The target is a DUF4019 domain-containing protein from Duganella, possibly just one domain of it. The site on it spans a helical patch, a short loop and neighbouring beta strands.

Target sequence: MKKLIPFALAALLASGSAVAQGAKEVSDARAATENFMKLMDAEEYSAAWNASADSVRKETSKMAWNLLSSAVHLPLGAARGHSYKSASVKPGTITFEYVGDYENSHNVQESITTVREKDGMWRVSGYGIHADSKPATP

Starting nanobody: QGQLVESGGGLVQPGGSLRLSCADAGDTSGTLTTAWYRQAPGKERELVARIVLRTFPEYADFVKGRFTISRDNAKSTLYLQMNSLKPEDTAMYYCARTNGIAGDYYYWGQGTRVTVSA

Predicted complex (target, then binder):
């Protein structure tokens, strides 16, 4: 059996594989996050809920999700863009920070957490939004 | 510092009642959802009830009308009236609040123990 690989080559291969897998996971999780934000920007809140992690769908009813999303997003107005700021990586969980710009508010802080579910897909498991600046003026 | 402090737990006979309170000394201005969770020994933490947008209560299916969540918004105090208590309601009860739309609760209390013993 090949389980005994005492050489530096084995360590290098394991290290290289882990780095490549980590980069792919961050990329996949970020793609899931950005697709989620597209749905929210389009006011397709039920679709965003359907695409969310099982933990979200079990804890937050679709009706509550729609109410919360509308209550937060309607005052902001149309989204103008989201600027990526950072990622916090933990095993199976990646949290992204963005700054959103909206018609009526800019410098909106957006925290989006994703988890890797049993089917291998990364899905949004947390969404926090903080508008702490004046509405944007044209 | 948002700090949640639960009280009102205790030992009660089956069929009895308890009223849990959660005081929140922190800045609650951005809070979207407040909730009660519970955790029995060896089990995962589970939602009991929540208030969405300070107004709309929702309950877990197992509550079946036995519990009532309420909030005094002026005092930033969350309540859980628990009636018709059963031994399976024995757990540590936590209050939580979040300014997130879903998933993450930013602040948790330390919990109050409820024991329902025949």
């Amino acid at each position: 059996m090949k389980k005994l690989i005492p050489f530096a080559l084995a360590a290098l291969l394991a290290s290289g594989s882990a780095v490549a897998q980590g980069a792919k996971e961050v990329s996949d999780a970020r793609a899931a996050t950005e697709n989620f934000m597209k749905l929210m920007d389009a006011e397709e809140y039920s679709a965003a809920w359907n695409a969310s992690a099982d933990s979200v769908r079990k804890e937050t009813s679709k009706m509550a999700w729609n109410l919360l999303s509308s209550a937060v997003h309607l005052p902001l107005g149309a989204a103008r863009g989201h600027s990526y700021k950072s990622a916090s990586v933990k095993p199976g969980t990646i949290t992204f920070e963005y700054v959103g710009d909206y018609e009526n508010s800019h410098n909106v802080q957006e925290s989006i957490t994703t988890v890797r579910e049993k089917d291998g897909m990364w899905r949004v498991s947390g969404y926090g939004i903080h508008a702490d600046s004046k509405p944007a003026t044209p | 510092q948002g700090q949640l402090v639960e009280s009102g737990g205790g030992l009660v006979q089956p069929g009895g009642s308890l009223r849990l309170s959660c005081a929140d000394a922190g800045d609650t201005s951005g809070t979207l959802t407040t909730a009660w969770y519970r955790q029995a020994p060896g089990k995962e933490r589970e939602l009991v009830a929540r208030i969405v947008l300070r107004t709309f209560p929702e309950y877990a299916d197992f509550v079946k009308g036995r519990f009532t969540i309420s909030r005094d918004n002026a005092k930033s105090t969350l309540y859980l009236q628990m009636n018709s208590l059963k031994p399976e309601d024995t757990a540590m009860y936590y209050c939580a609040r979040t300014n997130g739309i879903a998933g993450d609760y930013y602040y948790w209390g330390q919990g109050t123990r409820v024991t329902v013993s025949a």

Each effect below is judged by how a structure prediction model scores the interface, so neither structures nor outcomes are measured. Numbering is sequential along each chain, not an antibody scheme, and residues are the nanobody's unless marked as the target's.

## Mutant 1: E58R, Y106A

E58R in CDR2 with Y106A in CDR3 is predicted to weaken binding greatly. Originally E58 hydrogen-bonds to target S61 and Y106 grazes target S111, but the mutant cannot be placed reliably. Either substitution could be responsible, and the start remains the incumbent.

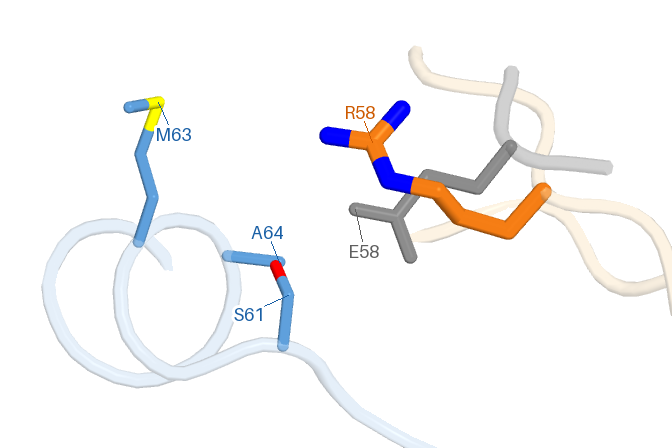
E58R near target S61, M63 and A64, with the old side chain gray, the new one orange and target residues blue. Dashes in these pictures mark polar contacts in a single prediction; the description keeps to bonds found in a majority of the models.

## Mutant 2: R50H

With R50H in CDR2, predicted affinity is much higher. Arginine hydrogen-bonds to target T60 and the backbone of target E59, whereas histidine simply rests against target T60. A compact ring may fit beside this loop more comfortably than a long, charged chain, even with fewer hydrogen bonds. This becomes the incumbent.

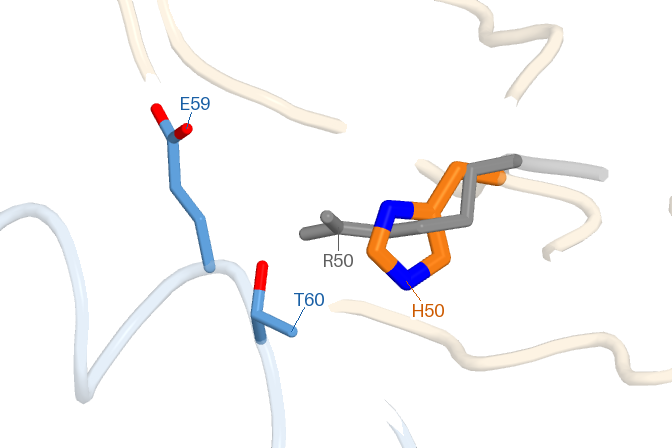
R50H beside target E59 and T60.

## Mutant 3: H50D, E58D

The H50D and E58D pair is far inferior by the score. It has no dependable pose, where the incumbent sets H50 against target T60 and bonds E58 to the side chain and backbone of target S61. Aspartate may reach too little at 58, or bring unwelcome charge near target E59 at 50.

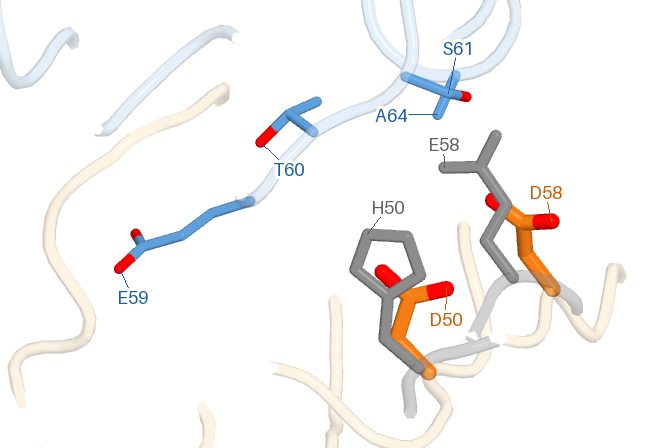
H50D and E58D with target E59, T60, S61 and A64.

## Mutant 4: F56Y, D104P

Combining F56Y in CDR2 with D104P in CDR3 outperforms the incumbent in silico. F56 only brushes target L67, while tyrosine lies against target M63, A64 and L67. Position 104 trades a marginal contact with target T113 for one with target G126. Nearby, N99 now meets target H130, and G103 gains a backbone hydrogen bond with target Y127.

Better helix coverage or a proline-stiffened loop could explain the gain. Both substitutions carry forward.

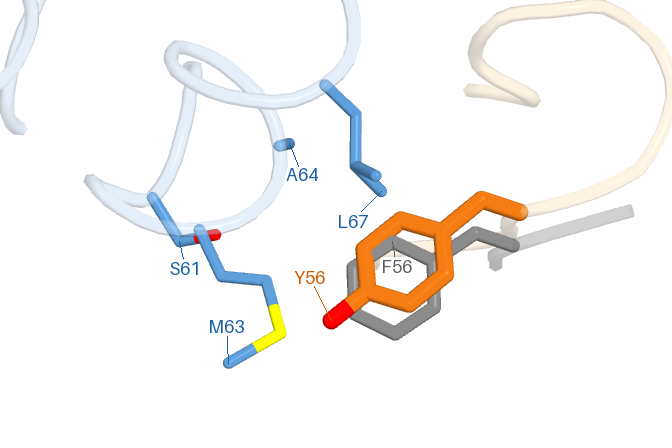
F56Y with target S61, M63, A64 and L67.

## Mutant 5: A102F

A102F in CDR3 makes the modelled interaction much weaker. Alanine sits against target V56 and G126 and pairs its backbone with target Y127. Phenylalanine keeps these contacts and adds target W65, S125 and Y127 packing, but I101 loses its backbone bond to target Y127 and N99 leaves target H130. The ring probably crowds its neighbours out of position.

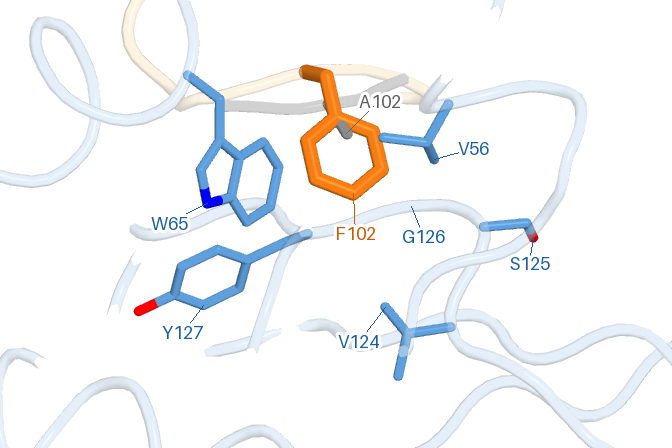
A102F among target V56, W65 and V124 to Y127.

## Mutant 6: E58S, A102S

Together, E58S and A102S underperform heavily in silico, and no trustworthy complex emerges. Serine may be too short to replace glutamate's bonds to target S61, or too polar for alanine's place against target V56. The pair cannot separate these explanations.

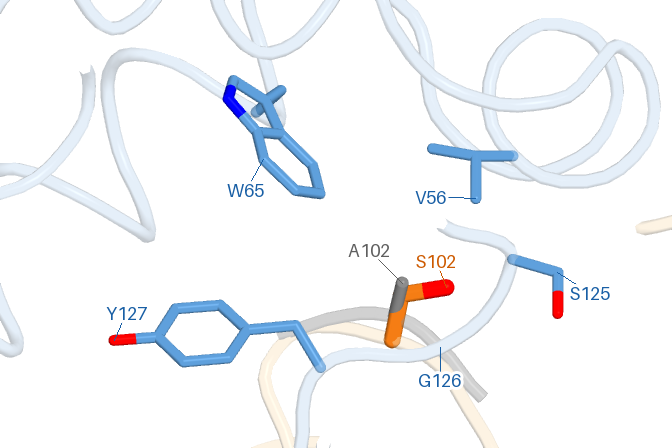
A102S among target V56, W65 and S125 to Y127.

## Mutant 7: Y56G

Predicted affinity is far lower with Y56G. The ring covering target M63, A64 and L67 is gone, and the pose becomes uncertain. Since phenylalanine supports a pose with little contact here, glycine's backbone flexibility may also matter.

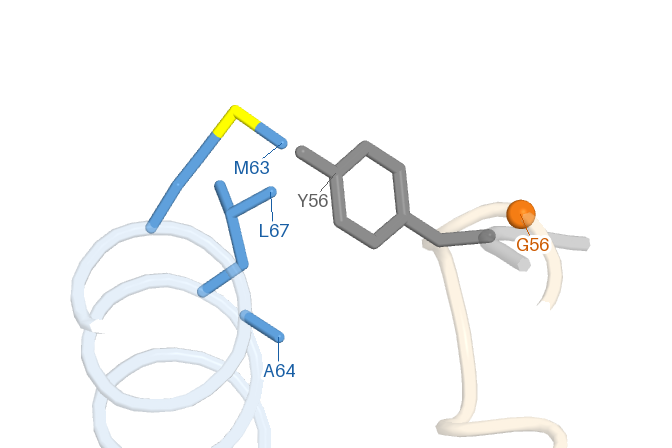
Y56G beside target M63, A64 and L67.

## Mutant 8: G100P, I101L

G100P and I101L, both in CDR3, are predicted to weaken binding sharply. In the incumbent, G100 skims target Y127 and G128, while I101 nestles among target W65, L68, V72 and Y127 and bonds to the last through its backbone.

In the mutant the pose shifts, and both new residues pack only against target V72. L32 loses that same residue, and framework Y37 loses target E59. Proline's constraint or leucine's different branching could spoil the loop's fit.

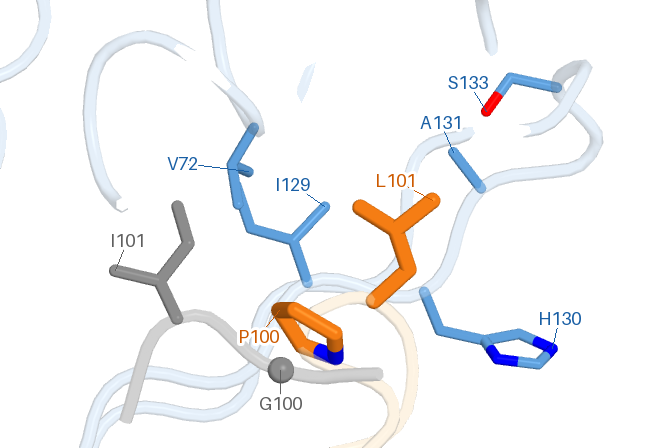
G100P and I101L near target V72, I129 and H130, with the old binder laid onto the new pose.

## Mutant 9: H50R

The reversion H50R is inferior by the score. Arginine recovers its hydrogen bonds to target E59 and T60, and Y105 gains contacts with target S111 and T113. However, Y37 stops packing against target E59, N99 leaves target H130, and G103 loses its bond to target Y127. Accommodating arginine seems to cost contacts elsewhere, so H50 stays.

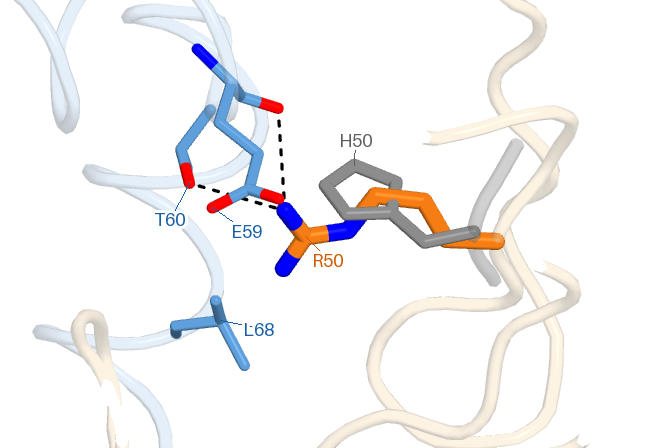
H50R with target E59, T60 and L68.

## Mutant 10: A102W

With A102W, the modelled interaction gets far weaker. Tryptophan reaches beyond alanine's partners to target F36, W65, V124 and S125, and hydrogen-bonds to the backbone of the last. Yet its backbone pairing with target Y127 disappears, as do the contacts of L32 with target V72 and N99 with target H130. As with phenylalanine, extra bulk apparently disrupts strand pairing.

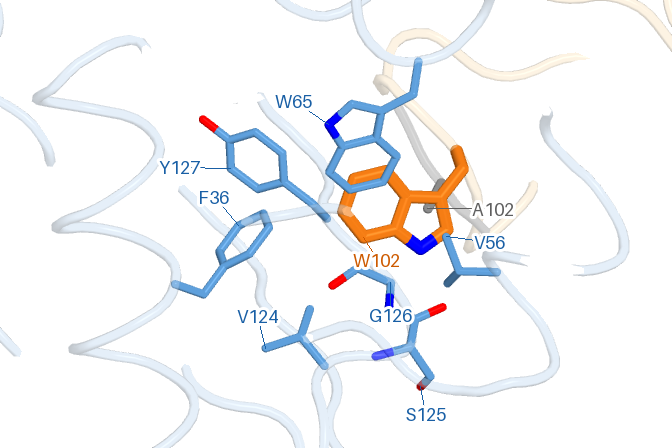
A102W among target F36, V56, W65 and V124 to Y127.

## Mutant 11: I101R, G103S

I101R plus G103S underperforms by a wide margin in silico. Both original residues make backbone bonds with target Y127, whereas the mutant has no reliable placement. Putting a charge into isoleucine's hydrophobic patch is a plausible cause, though losing glycine's freedom could contribute.

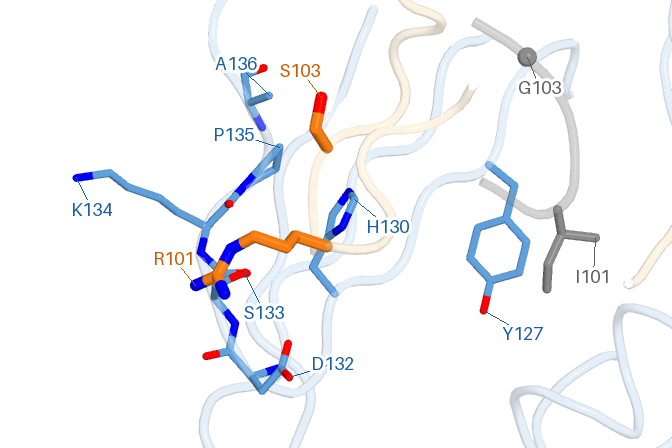
I101R and G103S near target Y127, H130 and D132, with the variant laid onto the earlier design's pose.

## Mutant 12: H50E, E58Y

For H50E with E58Y, predicted affinity is much lower, and the model finds no convincing pose. Glutamate replaces the ring against target T60 and might repel target E59. Bulky tyrosine, meanwhile, may be unable to reproduce the bonds from E58 to target S61.

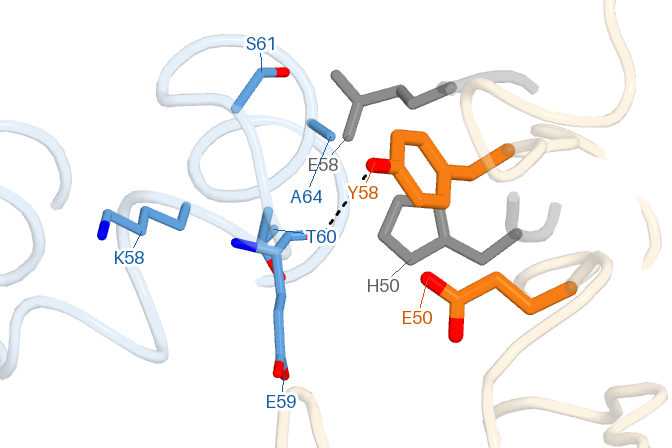
H50E and E58Y near target K58 to S61 and A64.

## Mutant 13: T33I, G100A

T33I in CDR1 with G100A in CDR3 is predicted to strengthen binding. Threonine hardly reaches target L68, while isoleucine packs against it. Alanine, like glycine, only skims target Y127 and G128. G103 switches its backbone bond from target Y127 to S125, Y105 gains hydrogen bonds to target T113, and N99 leaves target H130.

Added hydrophobic contact, a less flexible CDR3, or both may be at work. This is the new incumbent.

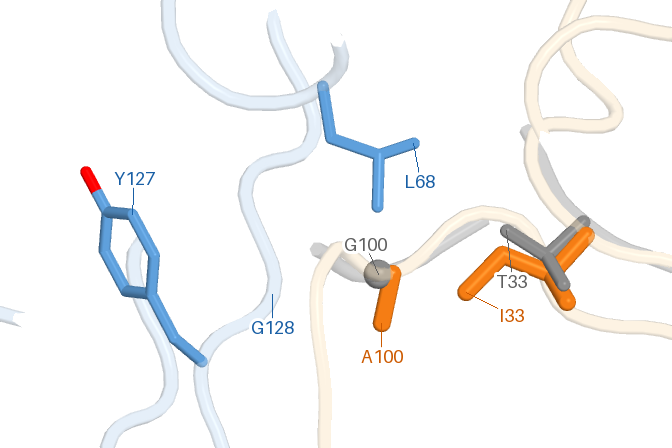
T33I and G100A with target L68, Y127 and G128.

## Mutant 14: H50R, A100K

H50R combined with A100K is far inferior by the score. Lysine packs more fully against target Y127 and G128, and arginine swaps histidine's target T60 contact for a bond to the backbone of target E59. Framework Y37 and L47 stop packing against target E59, and E58 loses its bond to the backbone of target S61. That loosening may explain the drop, but lysine's share is unclear.

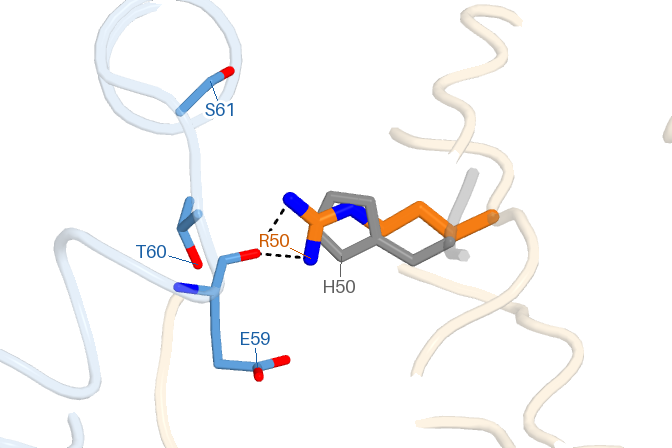
H50R beside target E59, T60 and S61.

## Mutant 15: Y56P

Y56P leaves the modelled interaction much weaker. Tyrosine's coverage of target M63, A64 and L67 gives way to a complex too uncertain to interpret. Proline may distort CDR2 as well as removing the aromatic ring.

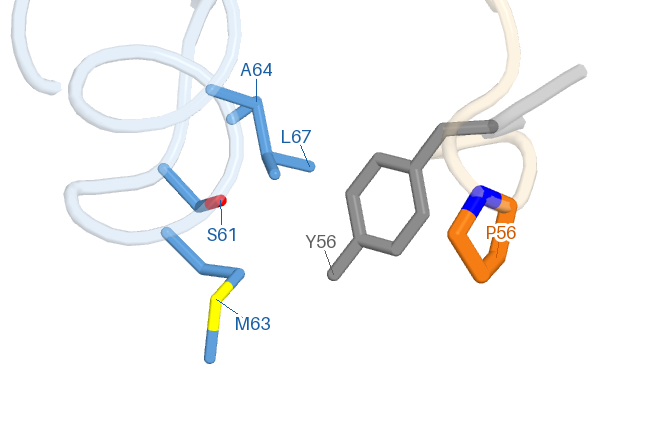
Y56P near target S61, M63, A64 and L67, with the variant laid onto the earlier design's pose.

## Mutant 16: H50R, Y56V

Pairing H50R with Y56V lowers predicted affinity. Arginine again replaces packing with hydrogen bonds to target E59 and T60, and valine retains only a glancing contact with target L67. E58 and G103 lose their bonds to the backbones of target S61 and S125, respectively. A pose survives with valine, suggesting that glycine and proline at 56 cost more than packing alone.

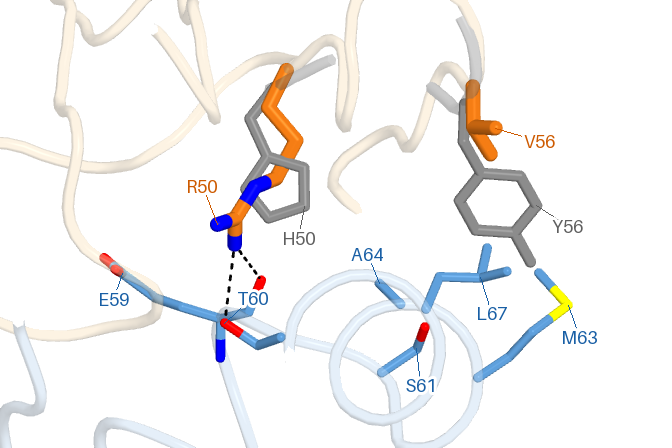
H50R and Y56V with target E59 to S61, M63, A64 and L67.

## What the predictions favor

The best design is mutant 13, which carries T33I, R50H, F56Y, G100A and D104P. It is far superior to the start by the score, and its interface is predicted with confidence.

Final sequence: QGQLVESGGGLVQPGGSLRLSCADAGDTSGTLITAWYRQAPGKERELVAHIVLRTYPEYADFVKGRFTISRDNAKSTLYLQMNSLKPEDTAMYYCARTNAIAGPYYYWGQGTRVTVSA

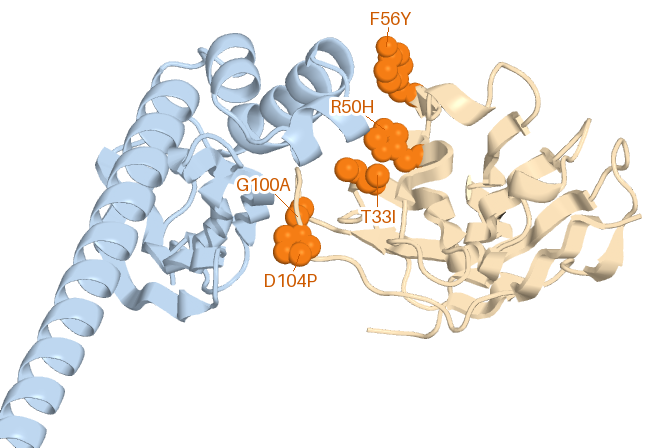
The whole final complex, with the target pale blue, the binder pale orange and side chains that differ from the start as orange spheres.

On the target's helical patch, the predictions favor hydrophobic coverage. L32, I33, V52, L53 and I101 surround target L68, while aromatic Y56 covers target M63, A64 and L67. Around target E59 to S61, they favor framework Y37 and L47, a compact histidine at 50 and a hydrogen-bonding glutamate at 58, although 58 is only ever changed alongside another position.

Along the strands, they favor a CDR3 whose residues 101 to 103 pair with the backbones of target Y127 and S125, with a small alanine at 102 and Y105 bonding to target T113. They disfavor large aromatics at 102, glycine or proline at 56, and arginine at 50. Paired substitutions also caution against acids at 50, proline at 100 and replacing I101. In these models, extra side-chain contacts do not help when they come at the expense of the surrounding fit.